The starting design is an antibody Fv set against the helices of a DUF536 domain-containing protein from Enterococcus. All structures and binding changes described here are computed, with none measured in the lab.

Target: MTEPDYKVQLSKIQDEQNSVKKELKSIEKQREDFFYLNQQEQRIYAELIATSDPEDRRFFQDKGEDSFFQSKRAQQQLEKNEEQLQRVKKELADSEEETYQLQRKSLLKKEED

Starting design: VH: QVQLVQSGAEVKKPGESVKVSCKASGYFINFFDLHWVRQAPGQGLEWMGWISVNKGETQYNEKFKGRVTITADKSTSTAYMELSSLRSEDTAVYYCARGHHSLDYWGQGTTVTVSS VL: DIQMTQSPSSLSASVGDRVTITCKASQNIDYYLAWYQQKPGKAPKLLISSTSRLQSGVPSRFSGSGSGTDFTLTISSLQPEDFATYFCQQSAYKPWTFGQGTKVEIK

Structure prediction before any mutation:
Amino acid sequence: MTEPDYKVQLSKIQDEQNSVKKELKSIEKQREDFFYLNQQEQRIYAELIATSDPEDRRFFQDKGEDSFFQSKRAQQQLEKNEEQLQRVKKELADSEEETYQLQRKSLLKKEED
Amino acid sequence: QVQLVQSGAEVKKPGESVKVSCKASGYFINFFDLHWVRQAPGQGLEWMGWISVNKGETQYNEKFKGRVTITADKSTSTAYMELSSLRSEDTAVYYCARGHHSLDYWGQGTTVTVSS
Amino acid sequence: DIQMTQSPSSLSASVGDRVTITCKASQNIDYYLAWYQQKPGKAPKLLISSTSRLQSGVPSRFSGSGSGTDFTLTISSLQPEDFATYFCQQSAYKPWTFGQGTKVEIK
Repeated sequence: MTEPDYKVQLSKIQDEQNSVKKELKSIEKQREDFFYLNQQEQRIYAELIATSDPEDRRFFQDKGEDSFFQSKRAQQQLEKNEEQLQRVKKELADSEEETYQLQRKSLLKKEED
Repeated sequence: QVQLVQSGAEVKKPGESVKVSCKASGYFINFFDLHWVRQAPGQGLEWMGWISVNKGETQYNEKFKGRVTITADKSTSTAYMELSSLRSEDTAVYYCARGHHSLDYWGQGTTVTVSS
Repeated sequence: DIQMTQSPSSLSASVGDRVTITCKASQNIDYYLAWYQQKPGKAPKLLISSTSRLQSGVPSRFSGSGSGTDFTLTISSLQPEDFATYFCQQSAYKPWTFGQGTKVEIK
């Protein structure tokens, strides 16, 4: 058994915090990419509807509506994932603060002794 | 909301193995250490070991070191504890729990009964 | 391994009473001491970490103190929902170890 090493404990928590930051950055990029692709797709369906024969317009309208629905569902999932990661980020900050407080208490006790 | 959901109750014979799962929701298991703790009927709590999912490191209570294996699957956000060569004294409720300094969230527990 | 010894093993108390539970470690664990509450058929619930750090959602009537080898959990005014078993736990050294528990019963 060895005494607690606050430096090792903090490094571990900070590694986990870095992992969360990377995941949040990835989700931000996914949201940006997805937003751009959805805008392009809706523009294409709008053009197809405007330039197609009457008998084909319903088909493109149905496909455009389905695409919009699927896009909305995907955006909601990305938002949910981001909320979970923001929660984890807060909890890791709380763990980091707890480790700092333990370190401070240990140092103050040593000064008294 | 953070939840740890464990697999269902198991009835085993001496000499067999049991593998208990622990699925995390509301967070990803790679961000916190995951521990396994057991409680025999009418008894106190006994720490079995932990895993650092992010680093892939494990440490076991030496009492169980030869019989316990803790693993995790990041893709499914699920941890596992396998206890081999079961004995009647291994009858207990097995909990997964997460935390760095203390265990802030616990699974509901999995009852493992070992009887001849 | 570090032995964690709780006193008393059980107690009877009335609503409104001040309840004090002690926990002794066989070695210095600094401030690495947590308190848990467990009700029958339920998983333990973390009340206090790092000796005195009250967890979110835990009523302020719960408090913890101590350092080194001697620690105390205090319930300033016992409520009906506080009848449970309480465990201390050290996290300074592996294996982490728990006290044997203190059952708080209604008088």

Numbering is sequential along each chain. H: and L: mark the binder's heavy and light chains, and target residues have no prefix.

The heavy chain lays aromatic rings on a hydrophobic patch formed by Val20, Leu85, Val88 and Leu92, with salt bridges to Lys12, Asp15 and Glu91. The light chain covers the target's N-terminus and the helical stretch around Glu98, Leu102 and Lys105.

## Round 1

The changes are H:Phe31Arg + L:Tyr32Met + L:Pro95Phe. The phenylalanine rests on Ser19, Val20, Leu85 and Val88, the tyrosine touches Pro4, Tyr6, Gln9 and Leu102, and the proline has no lasting contact. The variant is predicted to bind more weakly than its parent, the best design so far, and is dropped. H:Arg31 pairs with Glu16 and Glu23 but leaves Leu85, L:Met32 loses a hydrogen bond to Gln9, and L:Phe95 stays off the target. The new salt bridges may not repay these losses.

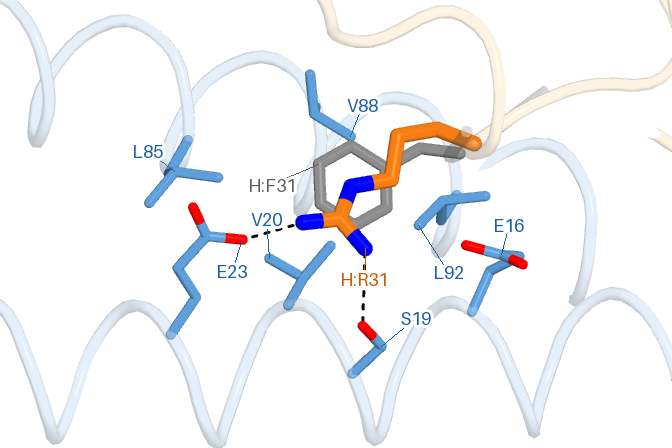
H:Phe31Arg near Glu16, Glu23 and Leu85, with the old side chain gray, the new one orange and target residues blue. Here and below, any dashes link polar atoms that lie close in one sampled model; the discussion ignores those that don't recur across predictions.

## Round 2

L:Tyr31Asp replaces a CDR-L1 ring lying against Lys105. Predicted binding is far weaker, with no reliable pose. An acid might seem suited to lysine, but placing it beside L:Asp30 may concentrate too much negative charge in this loop.

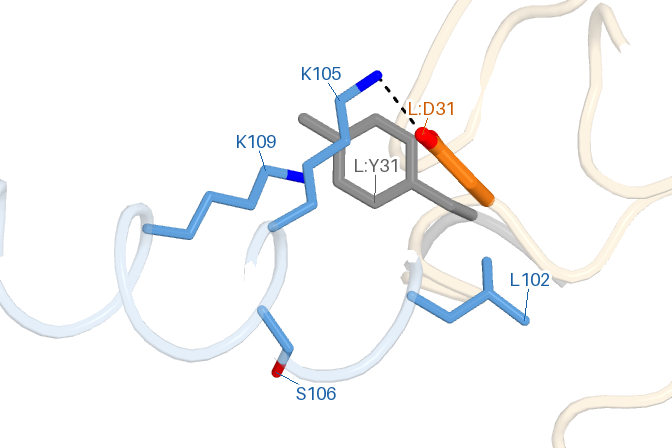
L:Tyr31Asp beside Lys105 and Lys109.

## Round 3

L:Tyr31Asp + L:Tyr93Trp alters both the Lys105 contact and the CDR-L3 ring covering Met1 through Pro4. The pair is predicted to bind far more weakly and cannot be placed confidently. The aspartate alone suffices for such a loss, so the tryptophan's effect is unknown.

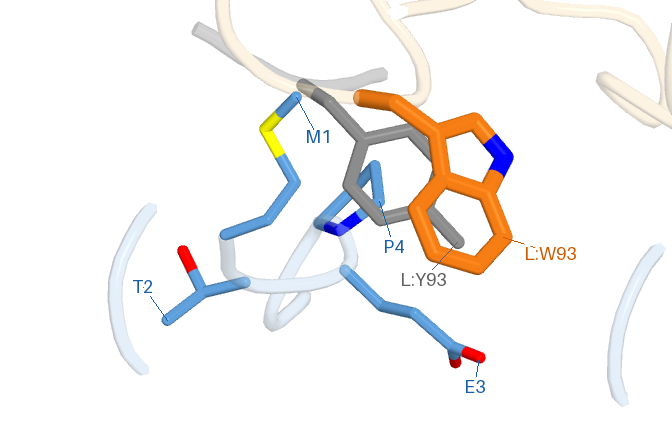
L:Tyr93Trp beside Met1, Thr2, Glu3 and Pro4.

## Round 4

H:Arg98Leu changes the CDR-H3 residue that forms a salt bridge with Glu91. Modelled binding is much weaker, and the pose becomes uncertain. Leucine cannot pair with a carboxylate, which suggests the bridge is an anchor, although the arginine may also support its own loop.

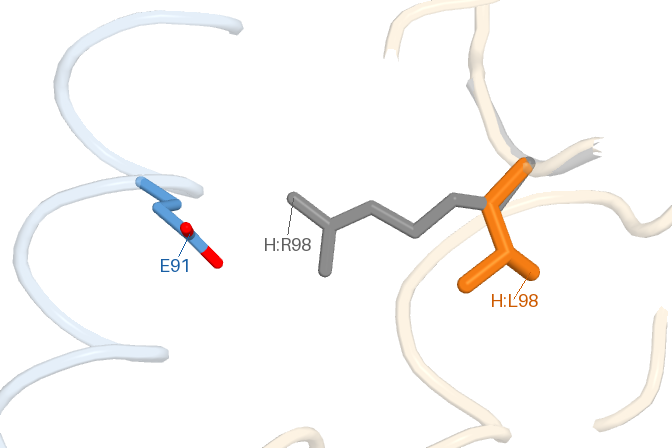
H:Arg98Leu near Glu91, overlaid on the parent's pose.

## Round 5

In H:Ser52Tyr + L:Ser49Asn, the first serine grazes Lys12 and the second, a framework residue, hydrogen-bonds to Glu98. The variant is predicted to bind far more weakly. There is no dependable structure to inspect, but either larger side chain could crowd its site.

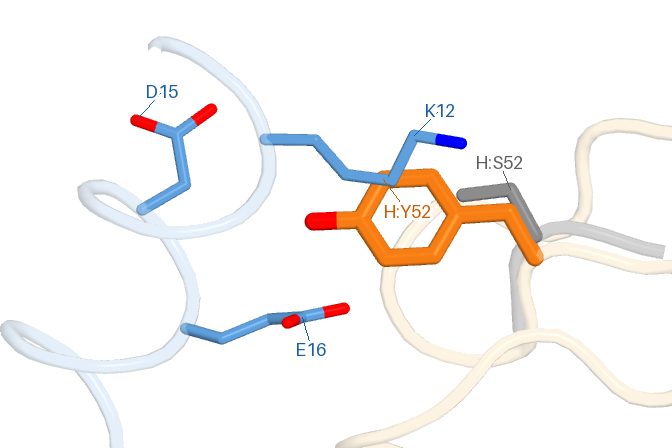
H:Ser52Tyr near Lys12, Asp15 and Glu16.

## Round 6

H:Lys55Arg + H:His101Asn + L:Tyr31Asp alters the salt bridge to Asp15, a histidine touching Glu98, Thr99 and Leu102, and the ring on Lys105. Predicted binding falls sharply, leaving no settled pose. L:Tyr31Asp could account for this alone, so the other changes cannot be judged.

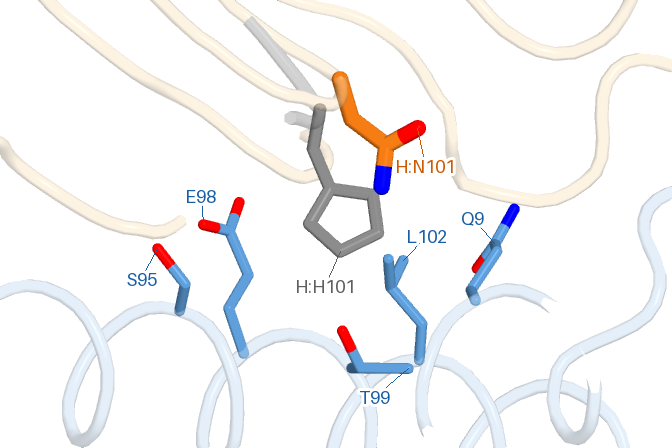
H:His101Asn near Glu98, Thr99 and Leu102, overlaid on the parent's pose.

## Round 7

H:Phe31Ile + H:Arg98Gln + L:Tyr32Arg replaces a ring on the hydrophobic patch, the partner of Glu91 and the ring against Tyr6. This design is predicted to bind much more weakly, and its placement is unclear. Losing the Glu91 bridge is a plausible cause, as in round 4, though the missing rings may contribute.

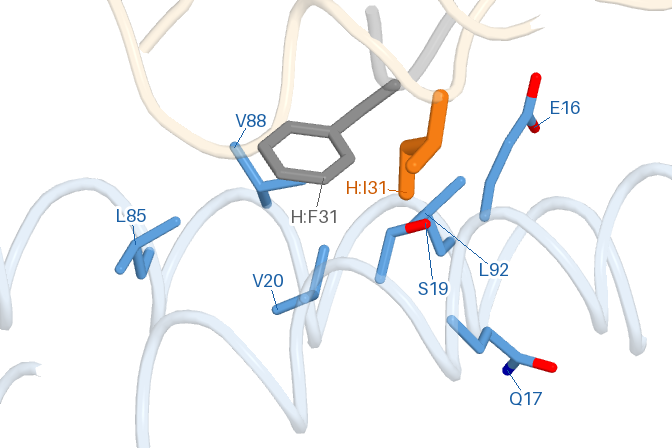
H:Phe31Ile near Val20, Leu85 and Val88, overlaid on the parent's pose.

## Round 8

L:Asp30Tyr replaces a CDR-L1 acid that hydrogen-bonds to Tyr6 and Ser106. The variant is predicted to bind more tightly and becomes the parent. The ring settles against Ser106. Elsewhere, H:His100 gains hydrogen bonds to Gln9 and Ser95 and H:His101 reaches Gln9, while L:Ser52 loses its bond to Lys105. A broad, neutral side chain here may help CDR-H3 seat more closely.

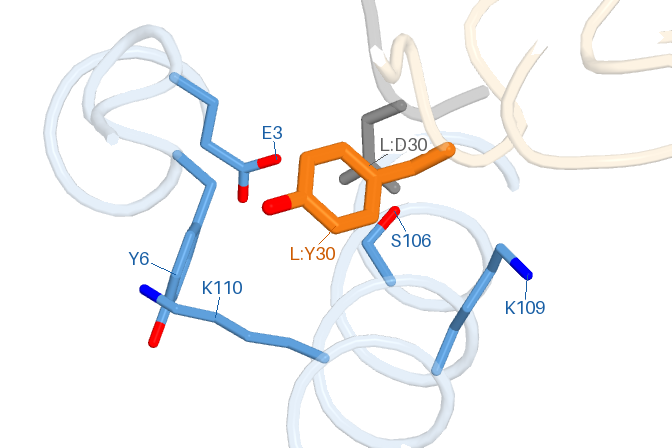
L:Asp30Tyr near Glu3, Tyr6 and Ser106.

## Round 9

H:Asn30Lys lengthens a CDR-H1 residue that only brushes Glu16. Predicted binding is about the same, and the parent stays. The lysine forms a salt bridge with Glu23, perhaps gaining no more than it costs to strip water from both charges.

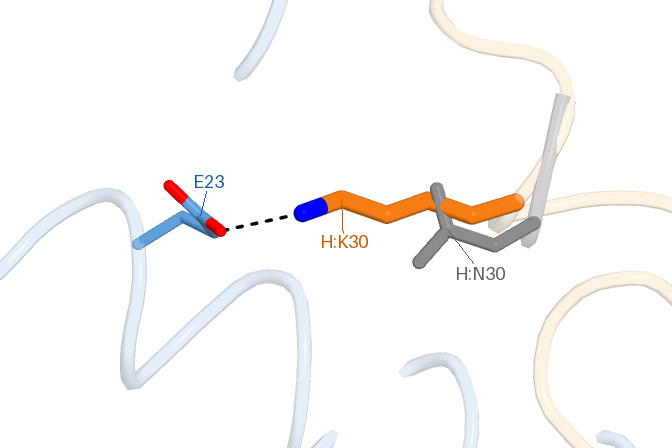
H:Asn30Lys beside Glu23.

## Round 10

L:Tyr31Asp returns, now beside L:Tyr30, replacing a ring that touches Lys105 and Lys109. The variant is predicted to bind about as tightly as the parent and is not kept. The aspartate still touches Lys105, while H:His100 loses its bond to Ser95. The contrast with round 2 suggests that the loop tolerates this acid when its neighbour is a tyrosine instead of another acid.

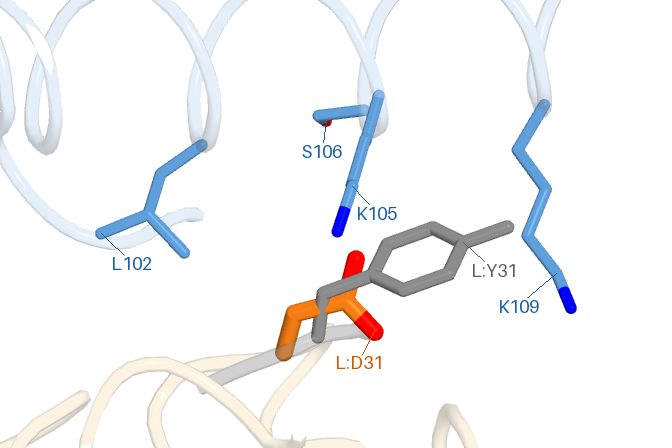
L:Tyr31Asp near Leu102, Lys105 and Lys109.

## Round 11

H:Arg98Thr + L:Ser49Leu replaces the polar partners of Glu91 and Glu98. Computed binding is far weaker, with no trustworthy pose. Threonine lacks the charge and leucine the hydroxyl, so both glutamates may lose support, though the two effects cannot be separated.

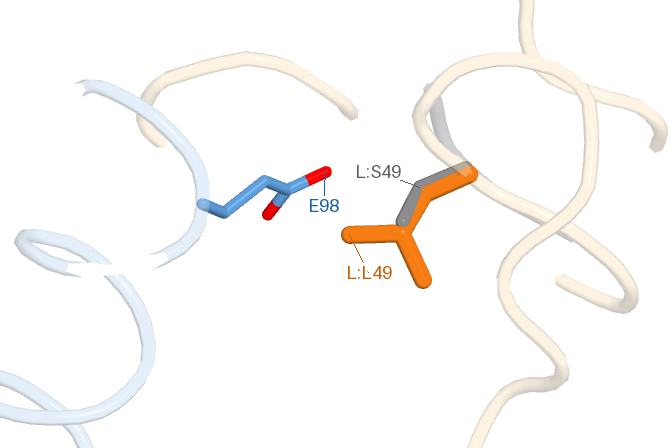
L:Ser49Leu near Glu98, overlaid on the parent's pose.

## Round 12

Next comes H:His101Asn + L:Tyr32Asn. In this parent, the histidine touches Gln9 and Leu102 and hydrogen-bonds to Thr99, while the tyrosine rests only on Leu102. The pair is predicted to bind more tightly and is carried forward. H:Asn101 keeps the Thr99 bond and lies against Glu98 and Leu102, and L:Asn32 hydrogen-bonds to Tyr6, although H:His100 loses its Ser95 bond. Compact amides may suit this partly polar surface, but neither change can be credited alone.

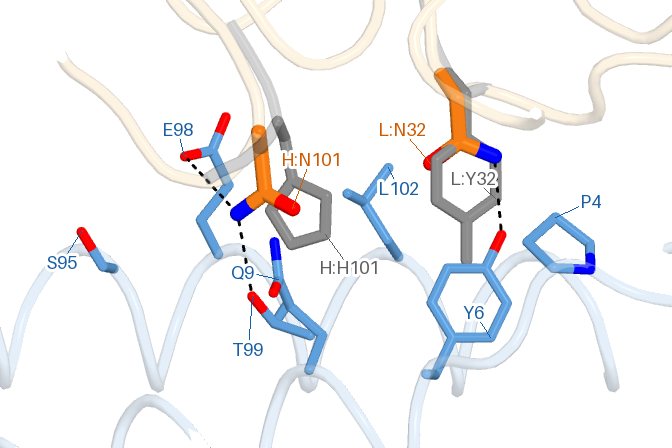
H:His101Asn + L:Tyr32Asn among Tyr6, Glu98, Thr99 and Leu102.

## Round 13

H:Phe31Tyr adds a hydroxyl to the ring on Ser19, Val20, Leu85 and Val88. Predicted binding hardly moves, so the parent stands. Tyrosine touches the same residues, suggesting that the shared ring does the work.

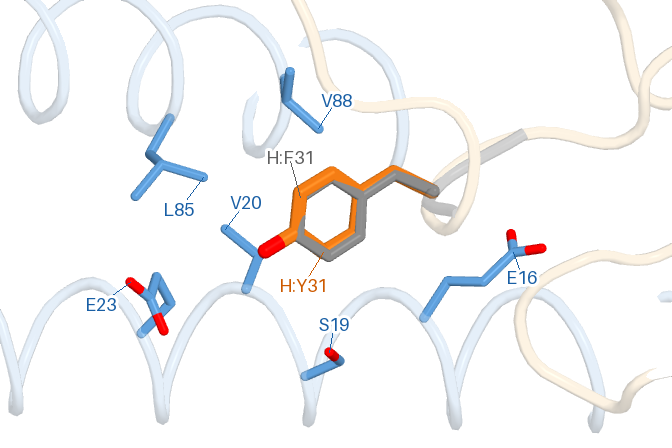
H:Phe31Tyr near Ser19, Val20, Leu85 and Val88.

## Round 14

In H:Asn30Lys + H:Asn54Leu + L:Lys94Thr, the first asparagine skims Glu16, the second skims Asp15, Glu16 and Ser19, and the lysine has no stable contact. Predicted binding is essentially unchanged, and the set is dropped. H:Lys30 again pairs with Glu23, H:Leu54 leans on Asp15 and Glu16, and L:Thr94 stays clear. The added contacts do not explain the flat result.

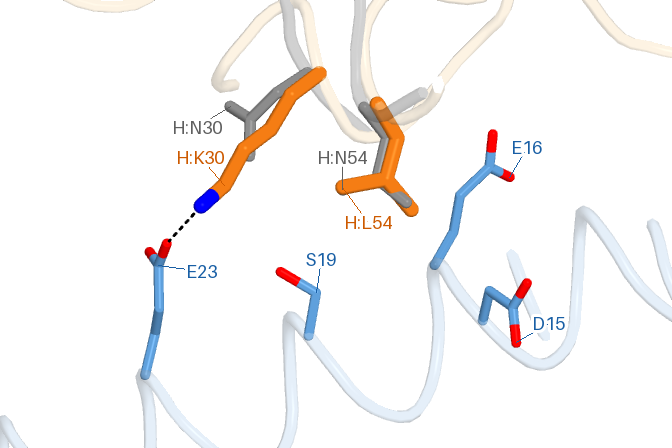
H:Asn30Lys + H:Asn54Leu near Asp15, Glu16 and Glu23.

## Round 15

H:Phe31Tyr + H:Asn54Leu + L:Ala92Gly revisits the ring on the hydrophobic patch and the asparagine near Asp15, and trims an alanine that grazes Pro4. The variant is predicted to bind more tightly and becomes the parent. H:Tyr31 now hydrogen-bonds to Ser19 and reaches Glu16, while H:Leu54 covers Asp15, Glu16 and Ser19. L:Gly92 still only grazes Pro4, and L:Tyr93 loses its packing against Thr2. Tyrosine and leucine may cooperate around Ser19, or glycine may relax CDR-L3, so the gain belongs to the set.

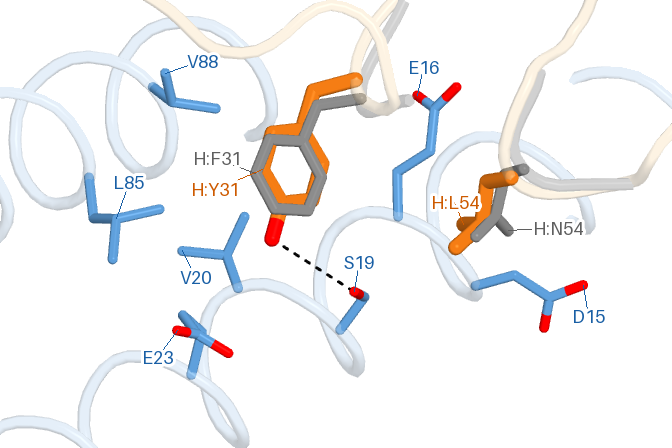
H:Phe31Tyr + H:Asn54Leu around Asp15, Glu16 and Ser19.

## Round 16

H:Gly26Ser adds a side chain where CDR-H1 lightly meets Gln84 and Arg87. Modelled binding stays about level, and the change is not kept. The serine only brushes Gln84. H:Tyr27 gains contact with Glu23, Asn81 and Leu85 as H:Phe28 leaves Leu85, possibly an even trade.

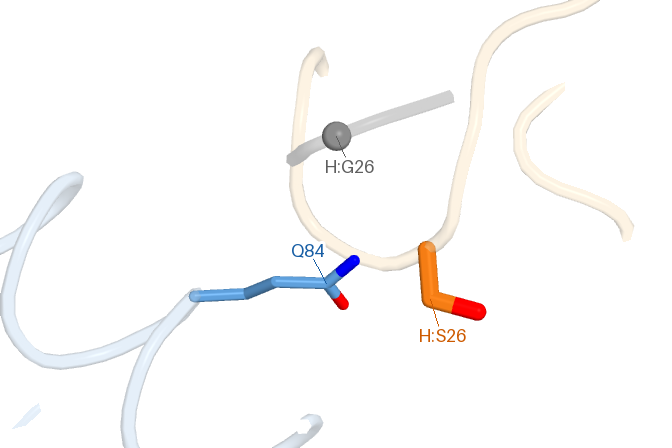
H:Gly26Ser near Gln84, with the parent overlaid on the variant's pose.

## Round 17

H:Tyr31Asp + H:Ser52Tyr + L:Tyr31His changes the ring on the hydrophobic patch, the serine near Lys12 and the ring on Lys105 and Lys109. The variant is predicted to bind far more weakly and finds no convincing pose. An acid would probably sit poorly between Glu16 and the hydrophobic patch, and H:Ser52Tyr also features in the round 5 loss, but no single cause is isolated.

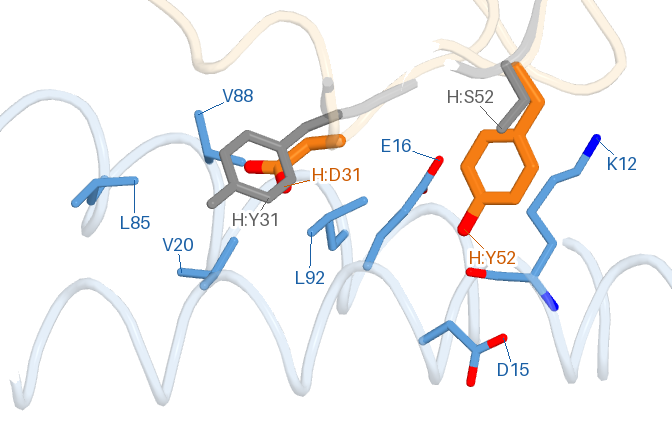
H:Tyr31Asp + H:Ser52Tyr near Lys12, Glu16 and Val20, overlaid on the parent's pose.

## What the predictions favor

The best design comes from round 15 and carries H:Phe31Tyr + H:Asn54Leu + H:His101Asn + L:Asp30Tyr + L:Tyr32Asn + L:Ala92Gly. It is predicted to bind far more tightly than the start, with a confidently modelled interface.

Final design: VH: QVQLVQSGAEVKKPGESVKVSCKASGYFINYFDLHWVRQAPGQGLEWMGWISVLKGETQYNEKFKGRVTITADKSTSTAYMELSSLRSEDTAVYYCARGHNSLDYWGQGTTVTVSS VL: DIQMTQSPSSLSASVGDRVTITCKASQNIYYNLAWYQQKPGKAPKLLISSTSRLQSGVPSRFSGSGSGTDFTLTISSLQPEDFATYFCQQSGYKPWTFGQGTKVEIK

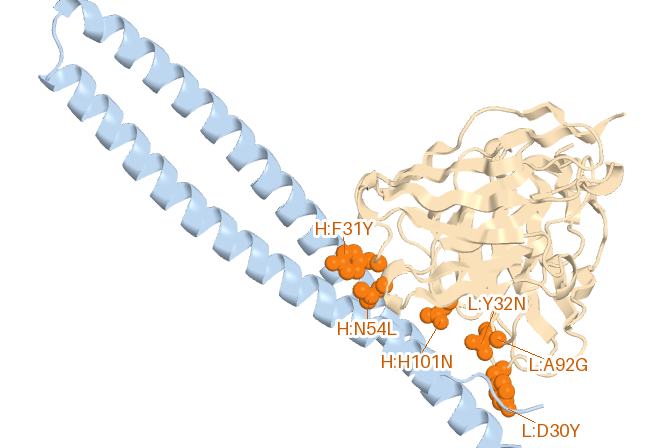
The final complex, with the target pale blue, the binder pale orange and side chains that differ from the start as orange spheres.

On the heavy chain, the predictions favor aromatic rings at H:28, H:31 and H:32 over the hydrophobic patch, and arginine at H:98 facing Glu91. Leucine fits at H:54 in company with H:Tyr31 and L:Gly92. The salt bridges from H:Asp33 to Lys12 and from H:Lys55 to Asp15 persist, though neither is tested alone.

Across the rest of the site, they favor tyrosine at L:30 and paired asparagines at H:101 and L:32, which hydrogen-bond to Thr99 and Tyr6. The best design also keeps small hydroxyl side chains at L:49 and L:50 for Glu98, and L:Tyr93 on the target's N-terminus.

The predictions argue most directly against losing H:Arg98 or placing aspartates at both L:30 and L:31. Charge at H:31 and bulk at H:52 or L:49 also look unfavorable, but only on evidence from combined changes. An extra salt bridge to Glu23 brings no predicted gain.